# Side-chain replacements in a minibinder against acylphosphatase

Target, acylphosphatase: MPGKSRVHVRVYGRVQGVFFRAFIKSVAEELGITGWVRNVEDGSVEIVAEGEEESLQKLIAEARKGPPLAFVERIEVEWDEYRGEFTNFQIKKRSFS

Starting binder: SFEEFDQTPKQVREANRLAREKLREQRGKPKTKLQKRYFRLLKKYVKQGNAFRASKYLYKLKRA

Backbone model:
């Protein structure tokens, strides 16, 4: 799909328990991005997202800032080709996929 | 909420310290009825040490 892309993002720091996943979902929905966000056992937050490349870059910028009580120490970004895998944006629970 | 279960005690203390600082910064700033309602909720959850909900109402307050 022209202009569409996929990104896998990992966010490290004080990023769990501070409304981070809900913040990401809110931003993603505003930007028309599909995918999911989840907490990872090592304390990080993981995002898999698809949409317009420009929108994905904005989502990454917002993830670097985080919600007010977050402290983002490091972010890892991996770009991939669009797959059309997702129809909405969800907060993913540990035990469900 | 289940999101808090993945934080260390140190991270919880740090988040709550920052939440108290942010609450102080918001004093006197809310003007509208909605902003004052979110400030009241923010104050409640900061006092409870609930960083998740404090972060939520800080976010909502900034957008109100």
């Amino acid at each position: 799909m022209p202009g569409k892309s996929r990104v896998h993002v990992r966010v490290y720091g004080r990023v769990q328990g501070v409304f981070f996943r809900a913040f990401i979902k809110s931003v993603a929905e505003e930007l028309g991005i599909t995918g999911w966000v989840r907490n990872v056992e090592d304390g990080s937050v993981e995002i898999v997202a698809e949409g317009e490349e420009e929108s994905l870059q904005k989502l990454i910028a917002e993830a670097r800032k985080g919600p007010p009580l977050a402290f983002v120490e490091r972010i890892e970004v991996e770009w991939d080709e669009y797959r059309g895998e997702f129809t909405n944006f969800q907060i993913k629970k540990r035990s469900f996929s | 909420s289940f999101e808090e279960f993945d934080q260390t005690p140190k991270q919880v203390r740090e988040a709550n310290r920052l939440a108290r600082e942010k609450l102080r910064e918001q004093r006197g700033k809310p003007k509208t009825k909605l902003q004052k309602r979110y400030f009241r909720l923010l104050k409640k959850y900061v006092k409870q040490g609930n960083a998740f909900r404090a972060s939520k109402y800080l976010y909502k307050l900034k957008r109100a």

All structures and outcomes described here are computed rather than measured.

## Step 1: E4D + R63K

The predicted binding outlook for E4D + R63K is positive. In the binder's N-terminal loop, E4 has no steady partner, whereas the shorter D4 forms a salt bridge with target R21, and neighbouring F5 gains contact with target R94. In helix 3, K63 keeps the arginine's salt bridge to target E30. The loop contacts plausibly explain the gain, although neither replacement is tested alone. Both enter the baseline, the best design so far.

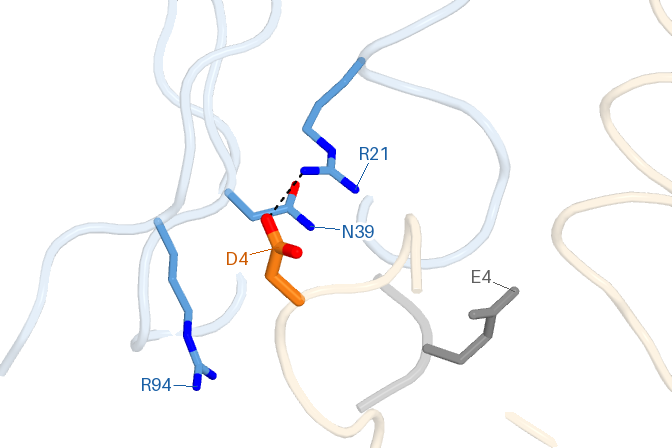
E4D near target R21, N39 and R94, with the old binder laid onto the new pose; close-ups show old side chains in gray, new ones in orange and target residues in blue. The close-ups each come from a single predicted structure, whose polar contacts are dashed; only those that persist from model to model count as bonds in the text.

## Step 2: S55A + K56R

With S55A + K56R, predicted affinity is diminished versus the baseline. Both positions lie in helix 3. A55 still touches target L69 but lacks the hydroxyl that bonded to the backbone of target V18, and R56 loses the lysine's contact with target F19. The binder shifts, trading several F5 contacts for new ones through D6 and Q7, which apparently do not compensate. The baseline stands.

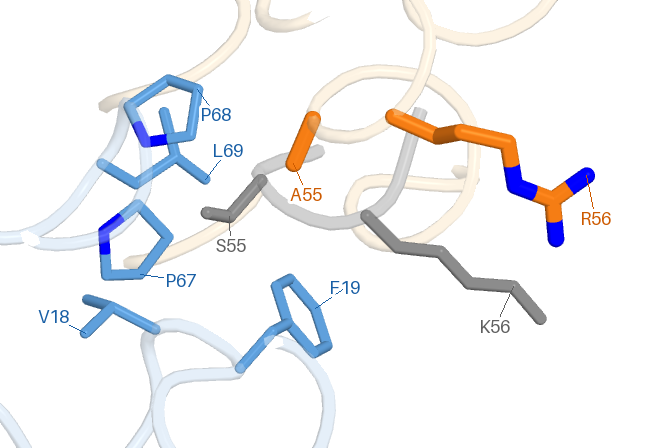
S55A + K56R beside target V18, F19 and L69.

## Step 3: A19Q + A54I

Under A19Q + A54I, interaction with the target is predicted to be strongly disfavoured. Binder A19, in helix 1, rests against target L69, which A54 in helix 3 just grazes. The variant cannot be placed reliably and is dropped. Larger side chains may crowd this leucine, but either replacement could be responsible.

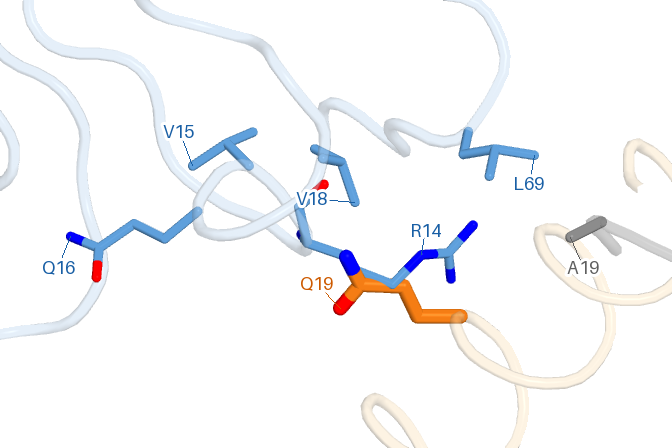
A19Q laid onto the earlier pose, near target R14, V18 and L69.

## Step 4: A54L

The computed binding outlook for A54L is strongly negative. Leucine might seem a natural way to extend the alanine's marginal contact with target L69, yet no dependable binding arrangement emerges. This single replacement suggests that there is little spare room at that point on helix 3. A54 stays.

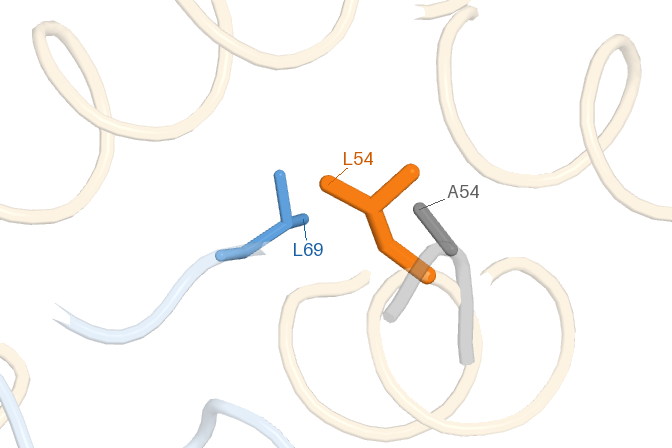
A54L laid onto the earlier pose, beside target L69.

## Step 5: D4W + Y59F

With D4W + Y59F, modelled affinity falls below the baseline. Tryptophan removes the loop charge that pairs with target R21. In helix 3, phenylalanine keeps the ring that lay against target F19, F23 and P68 but lacks the hydroxyl that bonded to target S26. Either polar loss could matter; the variant's placement is uncertain, and it is set aside.

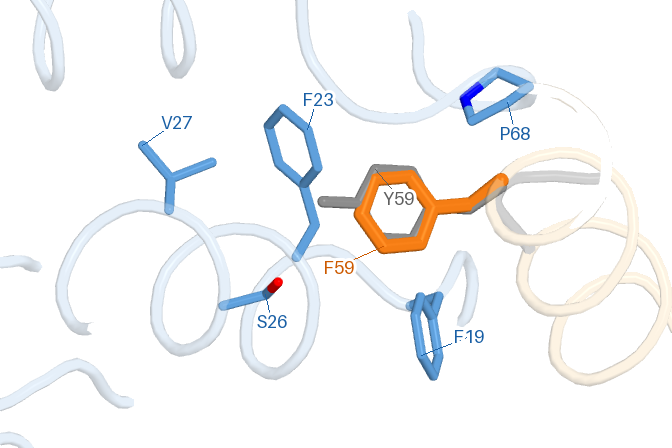
Y59F among target F19, F23, S26 and P68.

## Step 6: F5Y + A19V

Under F5Y + A19V, interaction is expected to be essentially unaffected. Binder F5 touches target Q16, N39, V40, E41 and R94, while Y5 finds no lasting partner. V19 keeps the contact with target L69. The binder shifts, bringing its Q7 and A51 against target F19, which may offset the losses. The baseline is unchanged.

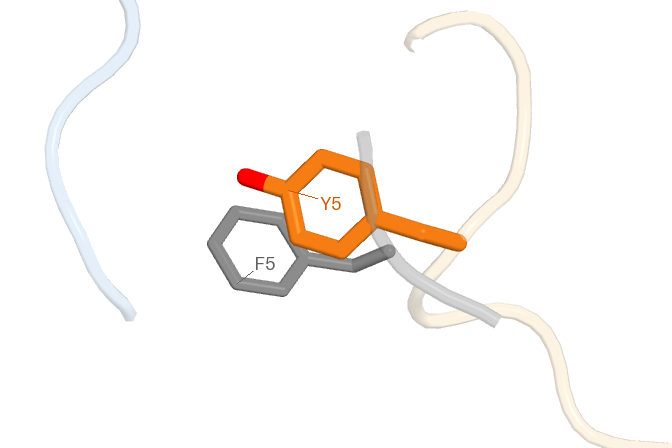
F5Y with the old binder laid onto the new pose and no target residue near enough to draw.

## Step 7: E3D + Q11H

For E3D + Q11H, the predicted binding outlook is sharply negative. In the baseline, loop residue E3 only brushes target R21, and Q11 in helix 1 lies against target R14. Aspartate shortens the reach of the charge, and histidine is less adaptable than glutamine, but without a reliable complex the cause remains open. Neither is kept.

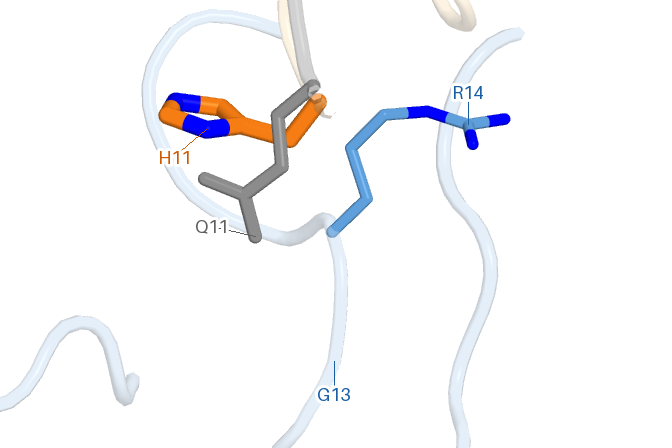
Q11H laid onto the earlier pose, near target G13 and R14.

## Step 8: F5K + A51Y

Computed affinity for F5K + A51Y is greatly diminished versus the baseline. Lysine removes the loop's aromatic contact with the target patch around V40. Tyrosine puts a large ring where A51, in helix 3, skims target G17, V18 and L69. Lost packing or crowding could explain why the variant finds no clear placement, and it is discarded.

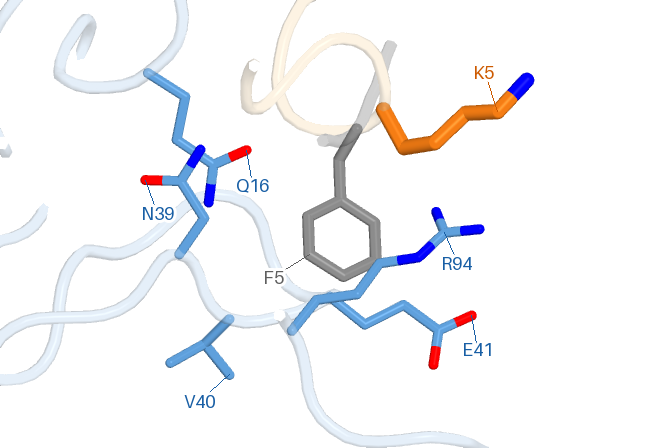
F5K laid onto the earlier pose, near target Q16, V40, E41 and R94.

## Step 9: F2R + A51L

Under F2R + A51L, modelled interaction is heavily disfavoured. Binder F2 hydrogen-bonds to target R21 through its backbone, which arginine could in principle also do. Suspicion therefore leans toward A51L, since enlarging this alanine again accompanies an unresolved complex, though its effect is not isolated. The baseline holds.

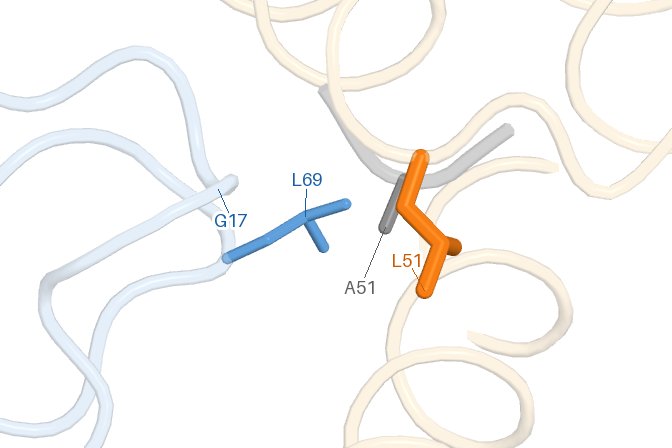
A51L laid onto the earlier pose, beside target G17 and L69.

## Step 10: A19L + S55A

The binding outlook for A19L + S55A is predicted to be very negative. Binder A19 and S55 both touch target L69. Leucine adds bulk there, perhaps more than can fit where valine was tolerated, while alanine again removes the hydrogen bond to target V18. No trustworthy arrangement results, and the pair is dropped.

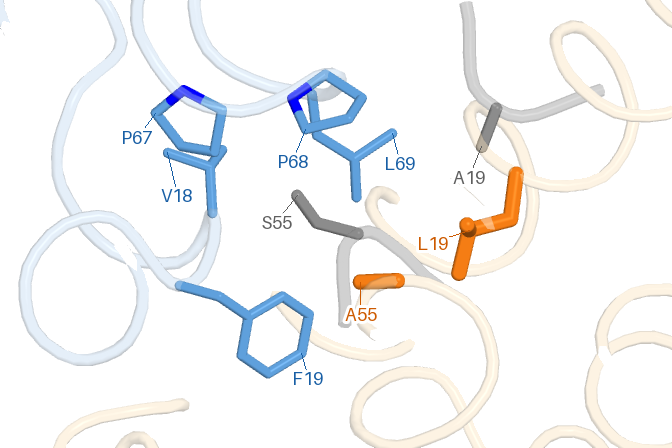
A19L + S55A around target V18, P68 and L69.

## Step 11: Q7M

With Q7M, predicted affinity is greatly improved over the baseline. Loop residue Q7 touches target Q16 and bonds to its backbone; M7 instead lies against target G17 and F19. A flexible, nonpolar side chain plausibly suits the surface offered by a glycine and an aromatic ring.

The binder also shifts. Its D6 forms a salt bridge with target R21, A15 meets target F19, and L18 meets target R14, while F5 leaves target N39, E41 and R94. Q7M joins the baseline.

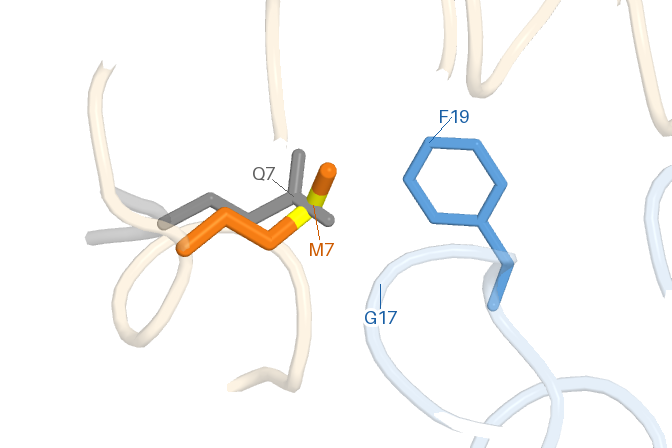
Q7M against target G17 and F19, with the old binder laid onto the new pose.

## Step 12: L42A + G49E

Under L42A + G49E, interaction is predicted to be favoured. Neither binder position 42, in helix 2, nor 49, in a loop, steadily touches the target before or after. Elsewhere, binder L18 and K22 gain contact with target L69. The effect may be indirect, as the contacts do not show how it arises. Both replacements are carried forward.

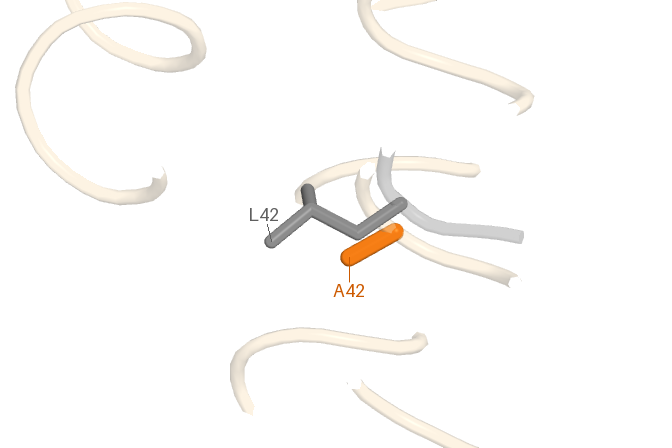
L42A, with no target residue close enough to draw.

## Step 13: S55W

The modelled binding outlook for S55W is strongly negative. In the current baseline, S55 sits against target L69 without its earlier hydrogen bond. Tryptophan leaves the complex poorly defined, probably because its large ring cannot fit between helix 3 and the target loop. S55 stays.

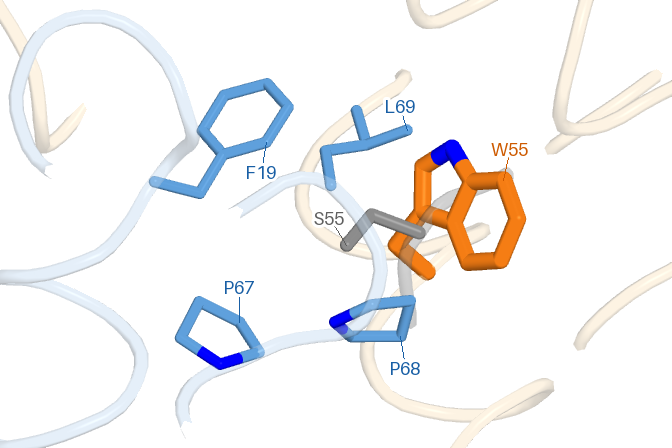
S55W beside target F19, P67, P68 and L69.

## Step 14: Q11S + S55N

Expected affinity for Q11S + S55N is far below the baseline. Binder Q11 now only grazes target G17, so it has little direct contact to lose. Asparagine keeps position 55 polar but adds bulk beside target L69. Crowding would agree with step 13, although Q11S may contribute. The variant has no reliable placement and is not retained.

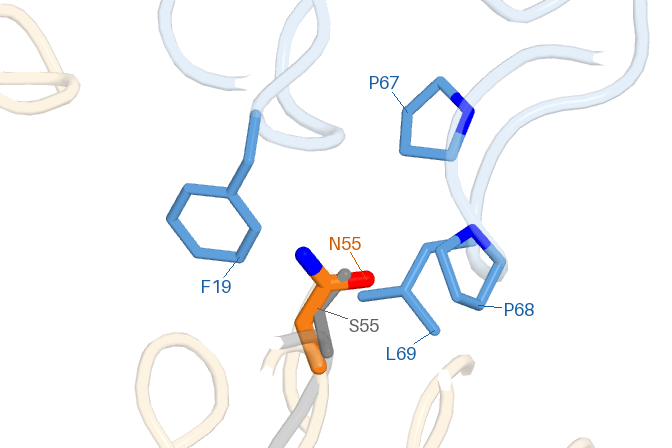
S55N beside target F19, P68 and L69.

## Step 15: D6E + A15G

Under D6E + A15G, computed interaction is strongly disfavoured. Glutamate keeps the charge of D6 but may alter the geometry of its salt bridge to target R21. Glycine removes the methyl group touching target F19 and may loosen helix 1. The binding arrangement becomes uncertain, and the baseline stands.

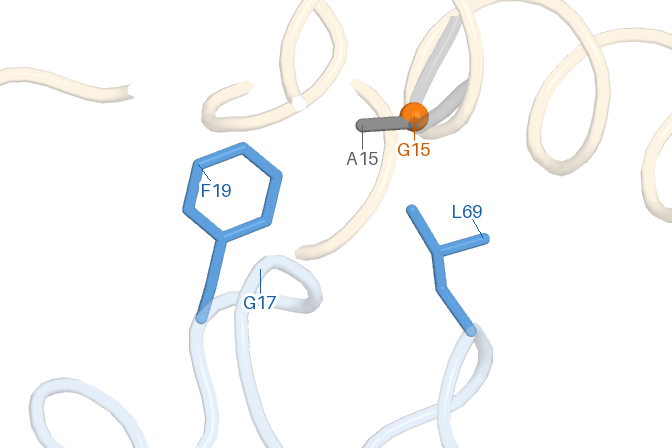
A15G laid onto the earlier pose, near target G17, F19 and L69.

## Step 16: M7I

For M7I, the predicted binding outlook is sharply negative. Where methionine covers target G17 and F19, isoleucine makes only glancing contact with G17. Hydrophobicity alone thus seems insufficient: the shorter, branched side chain probably lacks the necessary reach. M7 is kept.

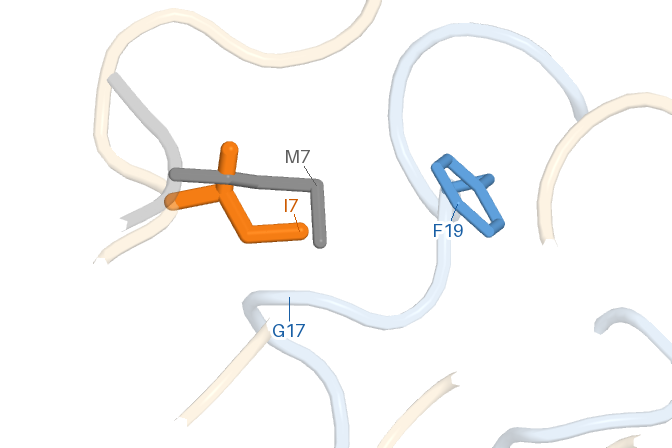
M7I near target G17 and F19.

## Step 17: L18D + Y59M

With L18D + Y59M, modelled affinity is greatly diminished. Binder L18 lies against target R14 and L69, while Y59 now contacts target F23 and P68 and hydrogen-bonds to target E62. Aspartate brings a charge beside a leucine, and methionine lacks both ring and hydroxyl. Either could account for the loss of a well-defined complex, and neither is adopted.

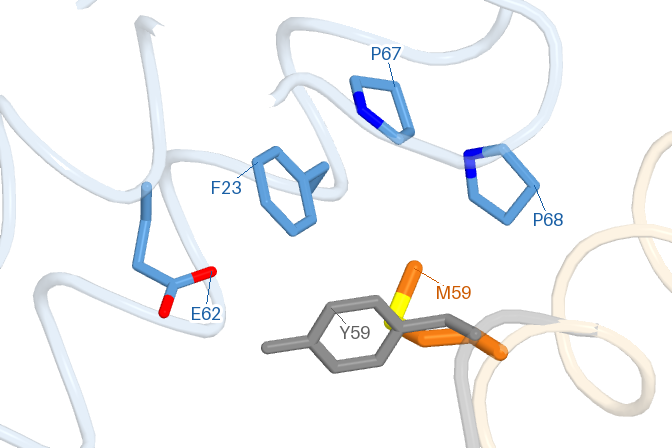
Y59M near target F23, E62 and P68.

## Step 18: M7Q + K22Y

Under M7Q + K22Y, interaction is expected to be heavily disfavoured. M7Q removes the methionine lying against target G17 and F19, and K22Y puts a rigid ring where a flexible helix 1 side chain meets target L69. The variant cannot be positioned with confidence. Reversing step 11 probably contributes, while the tyrosine's share is unknown. The baseline remains.

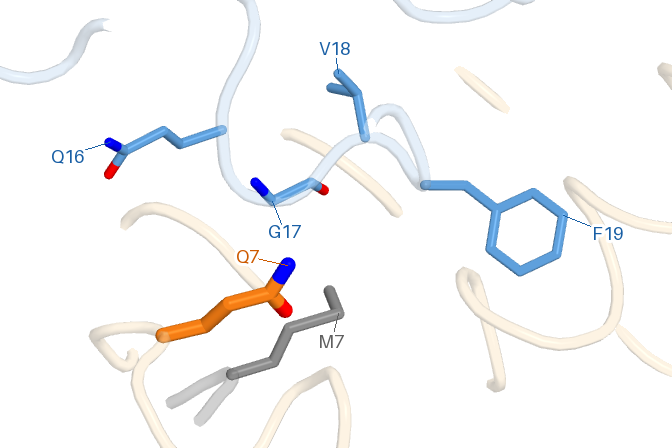
M7Q near target Q16, G17 and F19.

## The final design

The best design carries E4D + Q7M + L42A + G49E + R63K. It is predicted to bind far better than the start, with a confidently modelled interface.

Final binder: SFEDFDMTPKQVREANRLAREKLREQRGKPKTKLQKRYFRLAKKYVKQENAFRASKYLYKLKKA

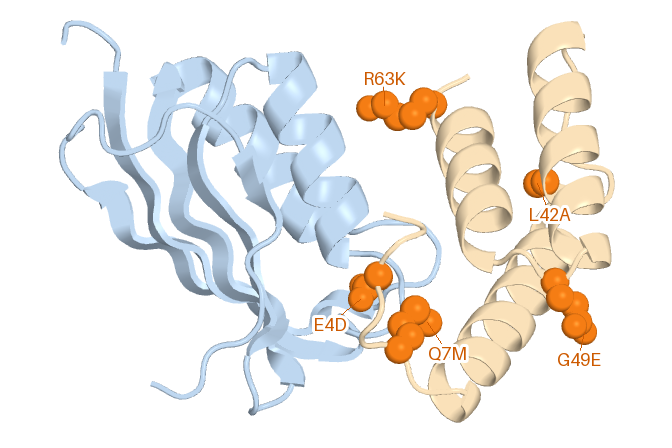
The final complex, with the target pale blue, the binder pale orange and side chains that differ from the start as orange spheres.

## What this target wants from a binder

The predictions favour close, largely nonpolar packing around target F19 and L69. The clearest case is binder position 7, where long, flexible methionine outperforms both glutamine and isoleucine. Binder A15, A51 and F52 join it around target F19, while binder L18, A19, K22 and S55 surround target L69. Binder L58 and Y59 cover target P68, and the tyrosine also reaches target F23.

Around this core, the favoured designs offer complementary polar groups: acidic D4 and D6 for target R21, and the Y59 hydroxyl and basic K63 for target E62, although K63 also lies near the like charge of target K65.

The predictions disfavour bulk at binder positions 54 and 55, as single replacements show. Paired replacements suggest, less firmly, keeping positions 19 and 51 small and avoiding glycine at 15, a negative charge at 18 or the loss of tyrosine at 59. Overall, they favour compact side chains where the helices approach the target's loops, and flexible nonpolar reach from the binder's own loop.